# Editing a minibinder against a GFA family protein from Ilumatobacter sp.

The target, a GFA family protein: MTGTTDAAVTNGSCMCREIRFQVTGPIRNVLQCHCVRCRKFTGNFTATSGAPSSSISFESNTTLKWFHPADDANVMYGFCATCGSSMFWRLLDADDGHWSIHAGAFDDAVGLSTEAIWYADHAAEYTALDPAPPH

The starting minibinder: QLHLGDSSNHRYIKRLARYYAENGMTSKLLDSQQLHLLRHEGITKKQFDELIEEYKEEIRREQ

The predicted pose of the binder on its target:
Amino acid sequence: MTGTTDAAVTNGSCMCREIRFQVTGPIRNVLQCHCVRCRKFTGNFTATSGAPSSSISFESNTTLKWFHPADDANVMYGFCATCGSSMFWRLLDADDGHWSIHAGAFDDAVGLSTEAIWYADHAAEYTALDPAPPH
Amino acid sequence: QLHLGDSSNHRYIKRLARYYAENGMTSKLLDSQQLHLLRHEGITKKQFDELIEEYKEEIRREQ
């Protein structure tokens, strides 16, 4: 499900801007994930948009690093090695090369909404969740 | 026969399958995140396609 149009151009960056990227074309609405790995990676939960990797271009990515969790050989977590910003998630063996993009990395508001909340029963005890996302 | 509960993950999977049923889609169109979720919930592509077919029949009966 897409949150923007085919003509959209969406810019993003890490906190220190050593990672700068652009997504051309549609990006999906936000999925939240409250699983333990997502909580550990961000200190809270993830809220991600996404796009095919072919739609993502980097002006700069020299500090982009990927963390590979020991208990899932296929999952990769992307972050800035300088400022620590949590930026991306992907599967190593995904045929379509689809990346999840932390929506907080977008430089400007793009009209995204939360489409789903995954692993809500694993949410941190201090996290208030709406009773259900909009359908 | 697949029986899904009311967890947030299961509610999403049911909503996704109904959307696929409404639009003539199959598990071949699942993206990597959706496949990852199904794998972690122990749901095969075949089971997901069966769920799509169940929703198609339900939609037909509603008409």

Every structure and outcome here is a computed prediction, and nothing has been measured.

## Step 1: N to S at position 9, Y to V at position 12

This pair is predicted to be neutral. In the binder's first helix, S9 still touches target Y119 but lacks asparagine's hydrogen bond to its backbone. The smaller V12 keeps target W118 and gives up A116. Only edits that rank higher are carried forward, so the starting design remains the parent, the best design so far.

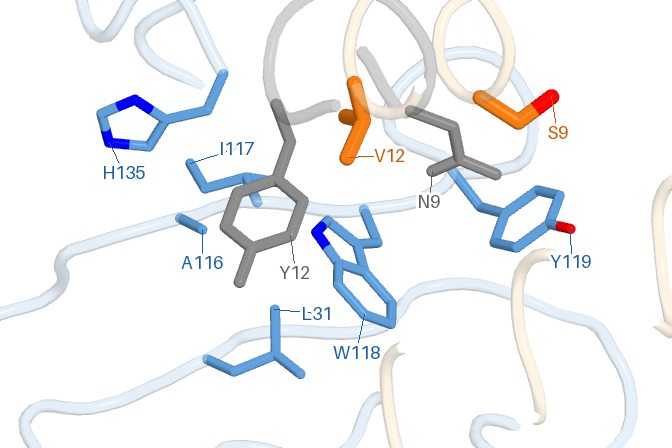
Positions 9 (N to S) and 12 (Y to V) near target A116, W118 and Y119, with old side chains gray, new ones orange and target residues blue. These views use one predicted model apiece and draw its polar contacts as dashes; the text counts only contacts that most of the models share.

## Step 2: Q to E at position 33

The variant ranks level with the parent. From the second helix, Q33 hydrogen-bonds to target R28 and S100 and lies against W89. Glutamate keeps these partners, forms a salt bridge with R28 and adds H98. The cost of partly burying a charge may cancel the gains.

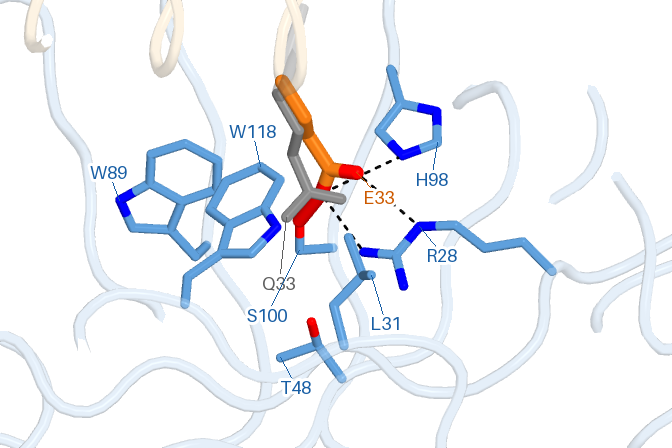
Q to E at position 33, among target R28, W89, H98 and S100.

## Step 3: N to A at position 9, D to E at position 31

The design is predicted to bind more weakly. In the parent, N9 hydrogen-bonds to the backbone of target Y119, and the binder's loop residue D31 rests on target H98. Alanine removes the amide and glutamate lengthens the acid, but no reliable pose emerges to show which matters.

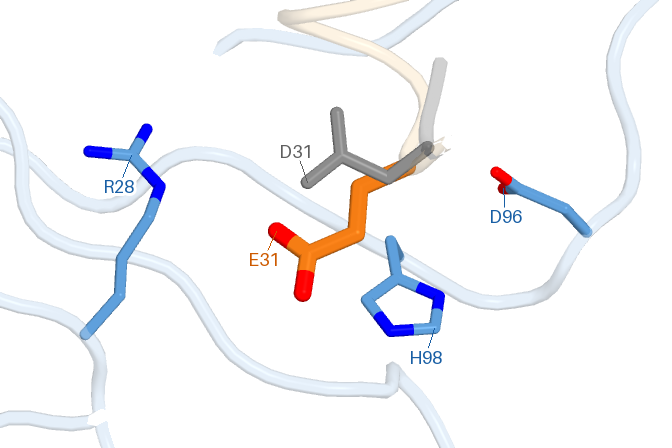
D to E at position 31, near target R28 and H98.

## Step 4: D to P at position 31, S to E at position 32

These edits rank far lower, and the binder's placement becomes uncertain. The parent's S32, at the start of the second helix, hydrogen-bonds to the backbone of target H98. Proline may strain the preceding loop, or glutamate may be repelled by target D95 and D96.

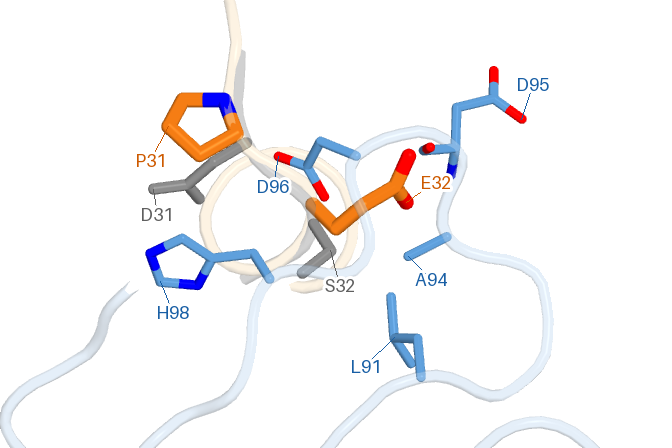
Positions 31 (D to P) and 32 (S to E), overlaid on the parent's pose near target D95, D96 and H98.

## Step 5: Y to M at position 12, H to E at position 36

The combination is predicted to be strongly deleterious, with no dependable model of the complex. Both edits remove rings that pack against the target: Y12 on A116 and W118, H36 on W89 and L91. An acid plausibly suits that second nonpolar patch poorly, though its effect is not isolated.

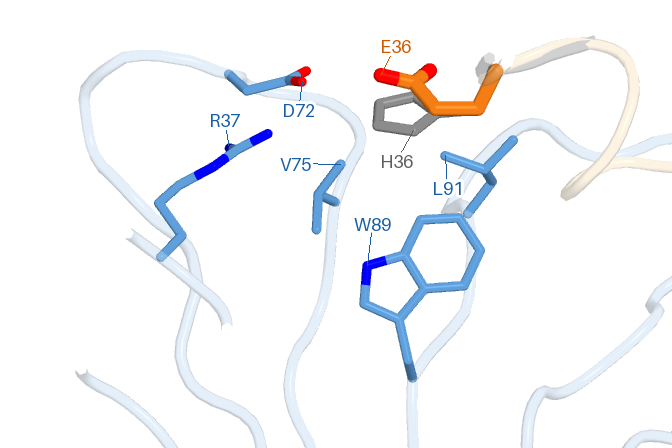
H to E at position 36, overlaid on the parent's pose beside target W89 and L91.

## Step 6: K to R at position 14, E to Q at position 41

This variant ranks higher and becomes the parent. Position 14 has no lasting target contact either way. In the second helix, E41 only grazes target Y119, whereas the neutral Q41 hydrogen-bonds to it. Binder S8 also shifts its bonding from target I117 and Y119 to D121. The new amide may help, but neither edit is tested alone.

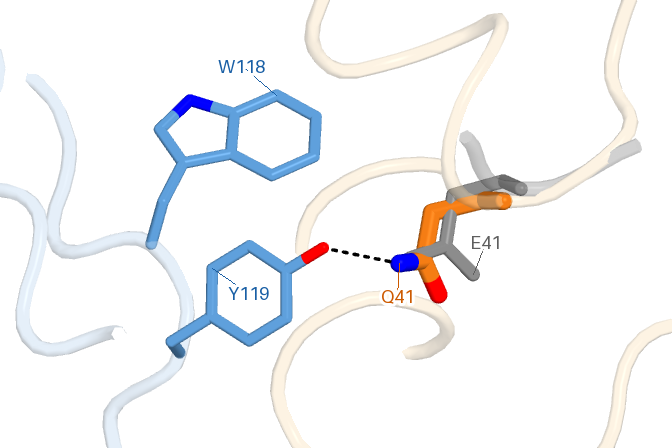
E to Q at position 41, beside target W118 and Y119.

## Step 7: Y to V at position 12

The design is predicted to bind more tightly, and the edit is kept. Valine again retains target W118 and releases A116, while binder S32 now packs against target H98. A compact hydrophobe may let the helices settle better. The neutral result in step 1 could reflect the accompanying serine or the different parent.

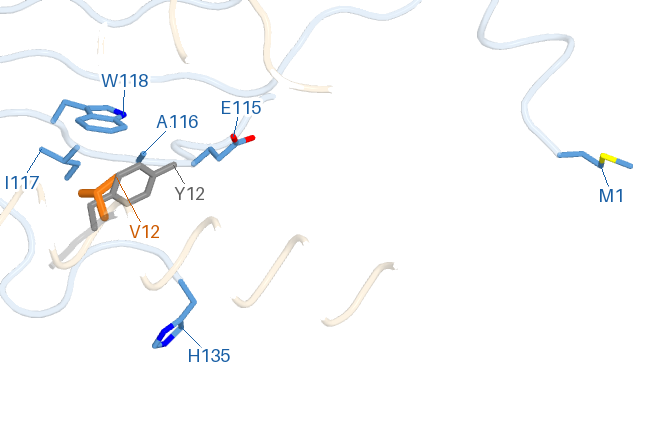
Y to V at position 12, near target A116 and W118.

## Step 8: R to M at position 15

The predicted effect is neutral, so arginine stays. R15, in the first helix, just brushes target H135, while methionine packs against P134 and H135. These are the last residues of the target chain, and their likely mobility may make such packing worth little.

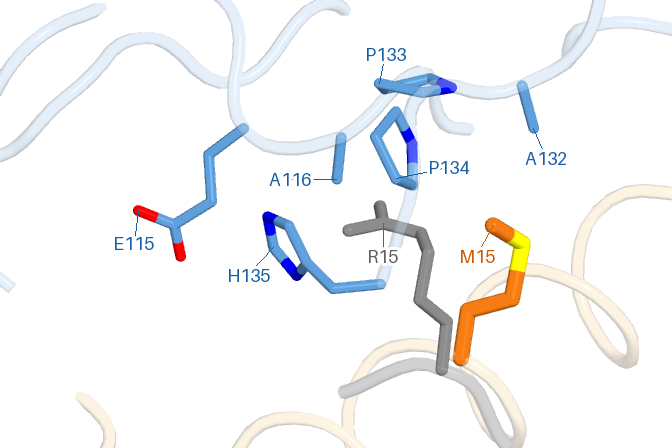
R to M at position 15, next to target P134 and H135.

## Step 9: D to L at position 31, L to Y at position 37

The pair ranks far lower and yields no trustworthy pose. In this parent, binder D31 forms a salt bridge with target R28, which leucine cannot do. L37, in the second helix, packs on target W118, where tyrosine may be too bulky. Either could explain the drop.

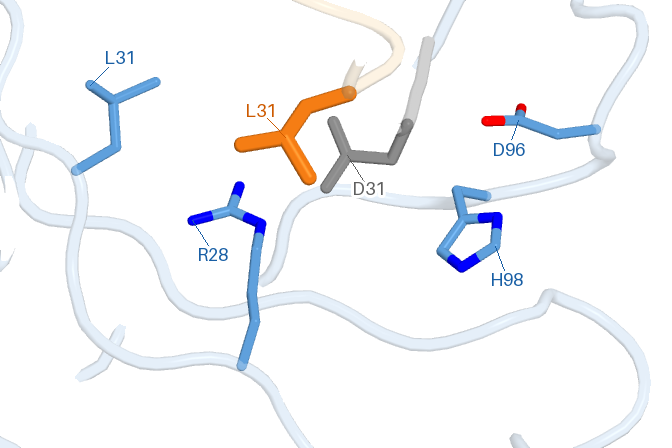
D to L at position 31, near target R28 and H98.

## Step 10: H to Q at position 40, I to V at position 43

These edits are predicted to be beneficial, and both are carried forward. H40, in the second helix, only skims target D72 and Y119. The more flexible glutamine hydrogen-bonds to Y119, and binder L37 now packs on that tyrosine too. Loop position 43 makes no stable target contact, though an indirect contribution remains possible.

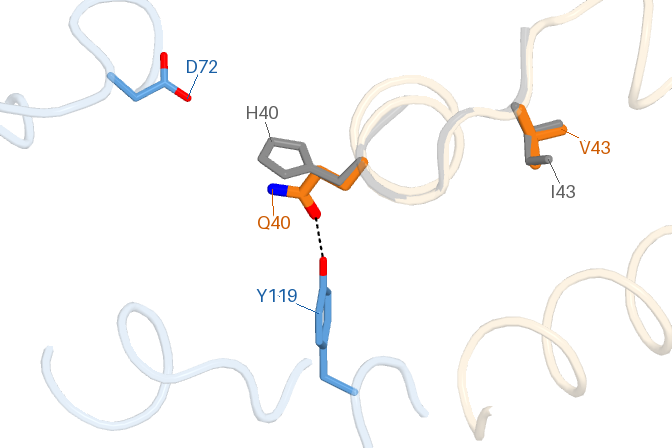
Positions 40 (H to Q) and 43 (I to V), with target D72 and Y119.

## Step 11: V to P at position 12, Q to F at position 34

The variant is predicted to bind much more weakly and cannot be placed with confidence. Proline is likely to distort the first helix where V12 meets target W118. In the second helix, phenylalanine cannot reproduce the hydrogen bond from Q34 to target E115.

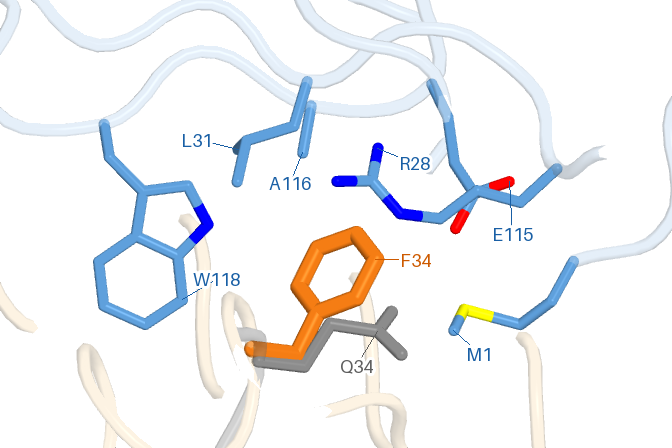
Q to F at position 34, near target E115 and W118.

## Step 12: Q to M at position 33

This edit ranks lower. Methionine preserves packing on target L31 and W89 but forfeits glutamine's hydrogen bonds to target R28, T48 and S100. Since glutamate is tolerated in step 2, the site appears to need a polar tip on the side chain.

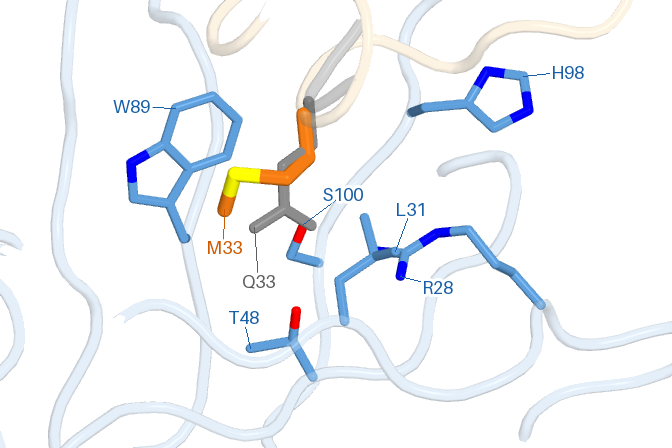
Q to M at position 33, among target R28, T48, W89 and S100.

## Step 13: L to I at position 29, L to E at position 37

The prediction is strongly deleterious. Loop residue L29 hardly meets target M1, and isoleucine holds no persistent contact. E37 keeps target W118 but loses Y119, while binder Q40 and S32 lose their hydrogen bonds to target Y119 and D96. A charge against the aromatic patch seems the likelier cause.

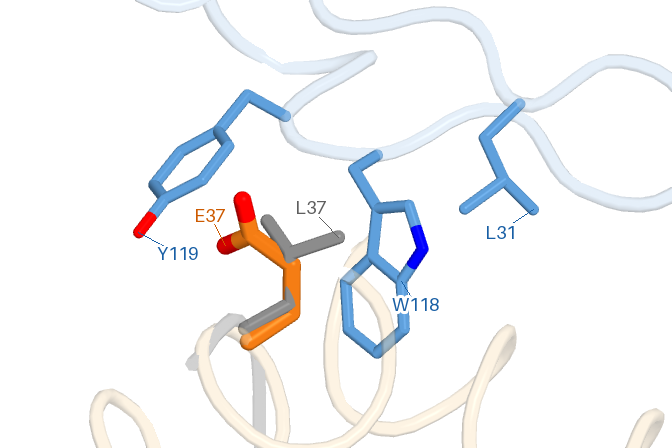
L to E at position 37, beside target W118 and Y119.

## Step 14: N to Y at position 9, D to T at position 31

The design ranks far below the parent, with no convincing pose. Tyrosine may crowd the spot where N9 packs on target W118 and Y119 and bonds to the backbone. Threonine lacks the charge for the salt bridge to target R28.

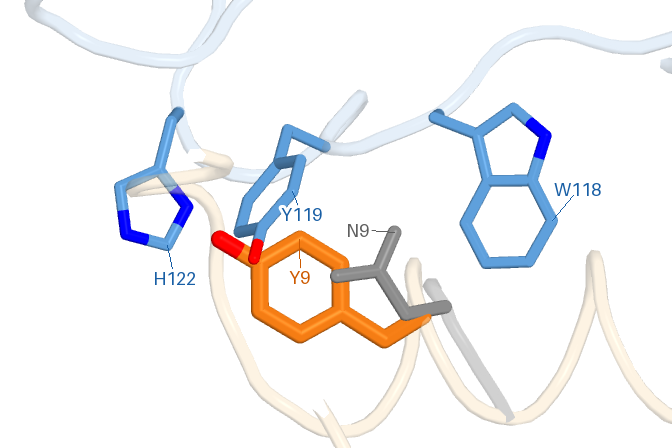
N to Y at position 9, overlaid on the parent's pose near target W118 and Y119.

## Step 15: H to W at position 36, L to F at position 37

This variant is predicted to bind far more weakly. Both larger rings keep their predecessors' partners, and W36 also reaches target V75. However, binder N9, V12 and I13 all lose their packing on target W118, suggesting that extra bulk on the second helix displaces the first.

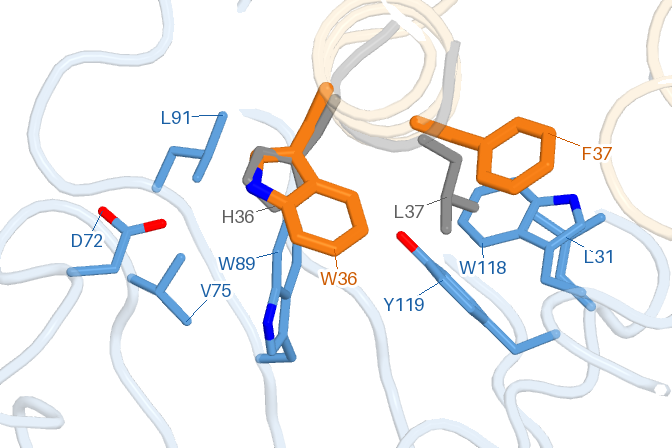
Positions 36 (H to W) and 37 (L to F), with target V75, W89, L91, W118 and Y119.

## Step 16: L to Y at position 16, Y to E at position 19

The pair ranks higher and is kept. L16, in the first helix, has no regular target contact. Tyrosine reaches across to pack on target E115, A116 and W118 and hydrogen-bonds to E115. Position 19 trades target H135 for M1. The contacts point to Y16, although the edits are not separated.

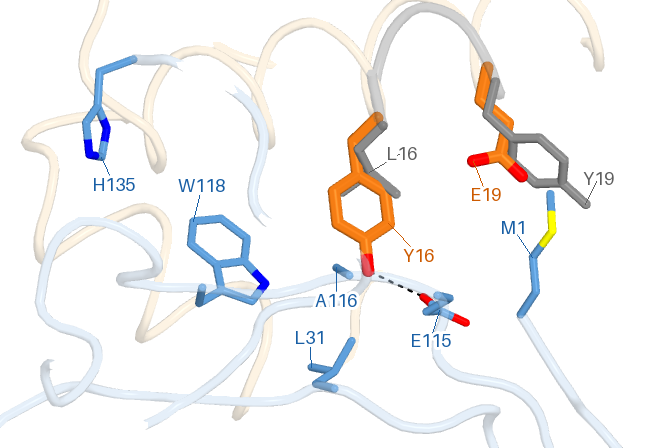
Positions 16 (L to Y) and 19 (Y to E), with target M1, E115, A116, W118 and H135.

## The final design

The best design combines the edits of steps 6, 7, 10 and 16. It ranks far higher than the start, and its interface is predicted with confidence.

Its sequence: QLHLGDSSNHRVIRRYAREYAENGMTSKLLDSQQLHLLRQQGVTKKQFDELIEEYKEEIRREQ

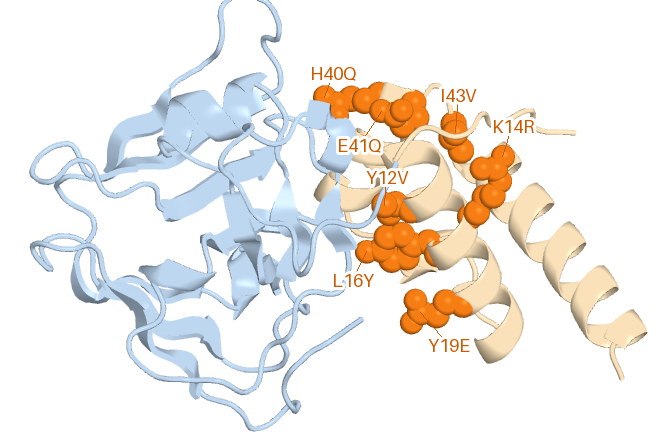
The final complex, with the target pale blue, the binder pale orange and side chains that differ from the start as orange spheres.

## What this target wants

The predictions favor close, uncrowded packing around target W118 and Y119: a compact valine at binder position 12, isoleucine at 13, leucine at 37 and a far-reaching tyrosine at 16. Polar side chains border this patch, with binder S8 bonding to target A120 and D121, N9, Q40 and Q41 to Y119, and Q34 to E115.

Nearby, the models favor an acid at binder position 31 for target R28, serine at 32 for D96, a hydrogen-bonding side chain at 33 for R28, T48 and S100, and histidine at 36 against W89 and L91.

They disfavor removing the polar tip at 33. On the less certain evidence of paired edits, they also argue against replacing D31, putting acids or larger rings at 36 and 37, and placing proline in the first helix.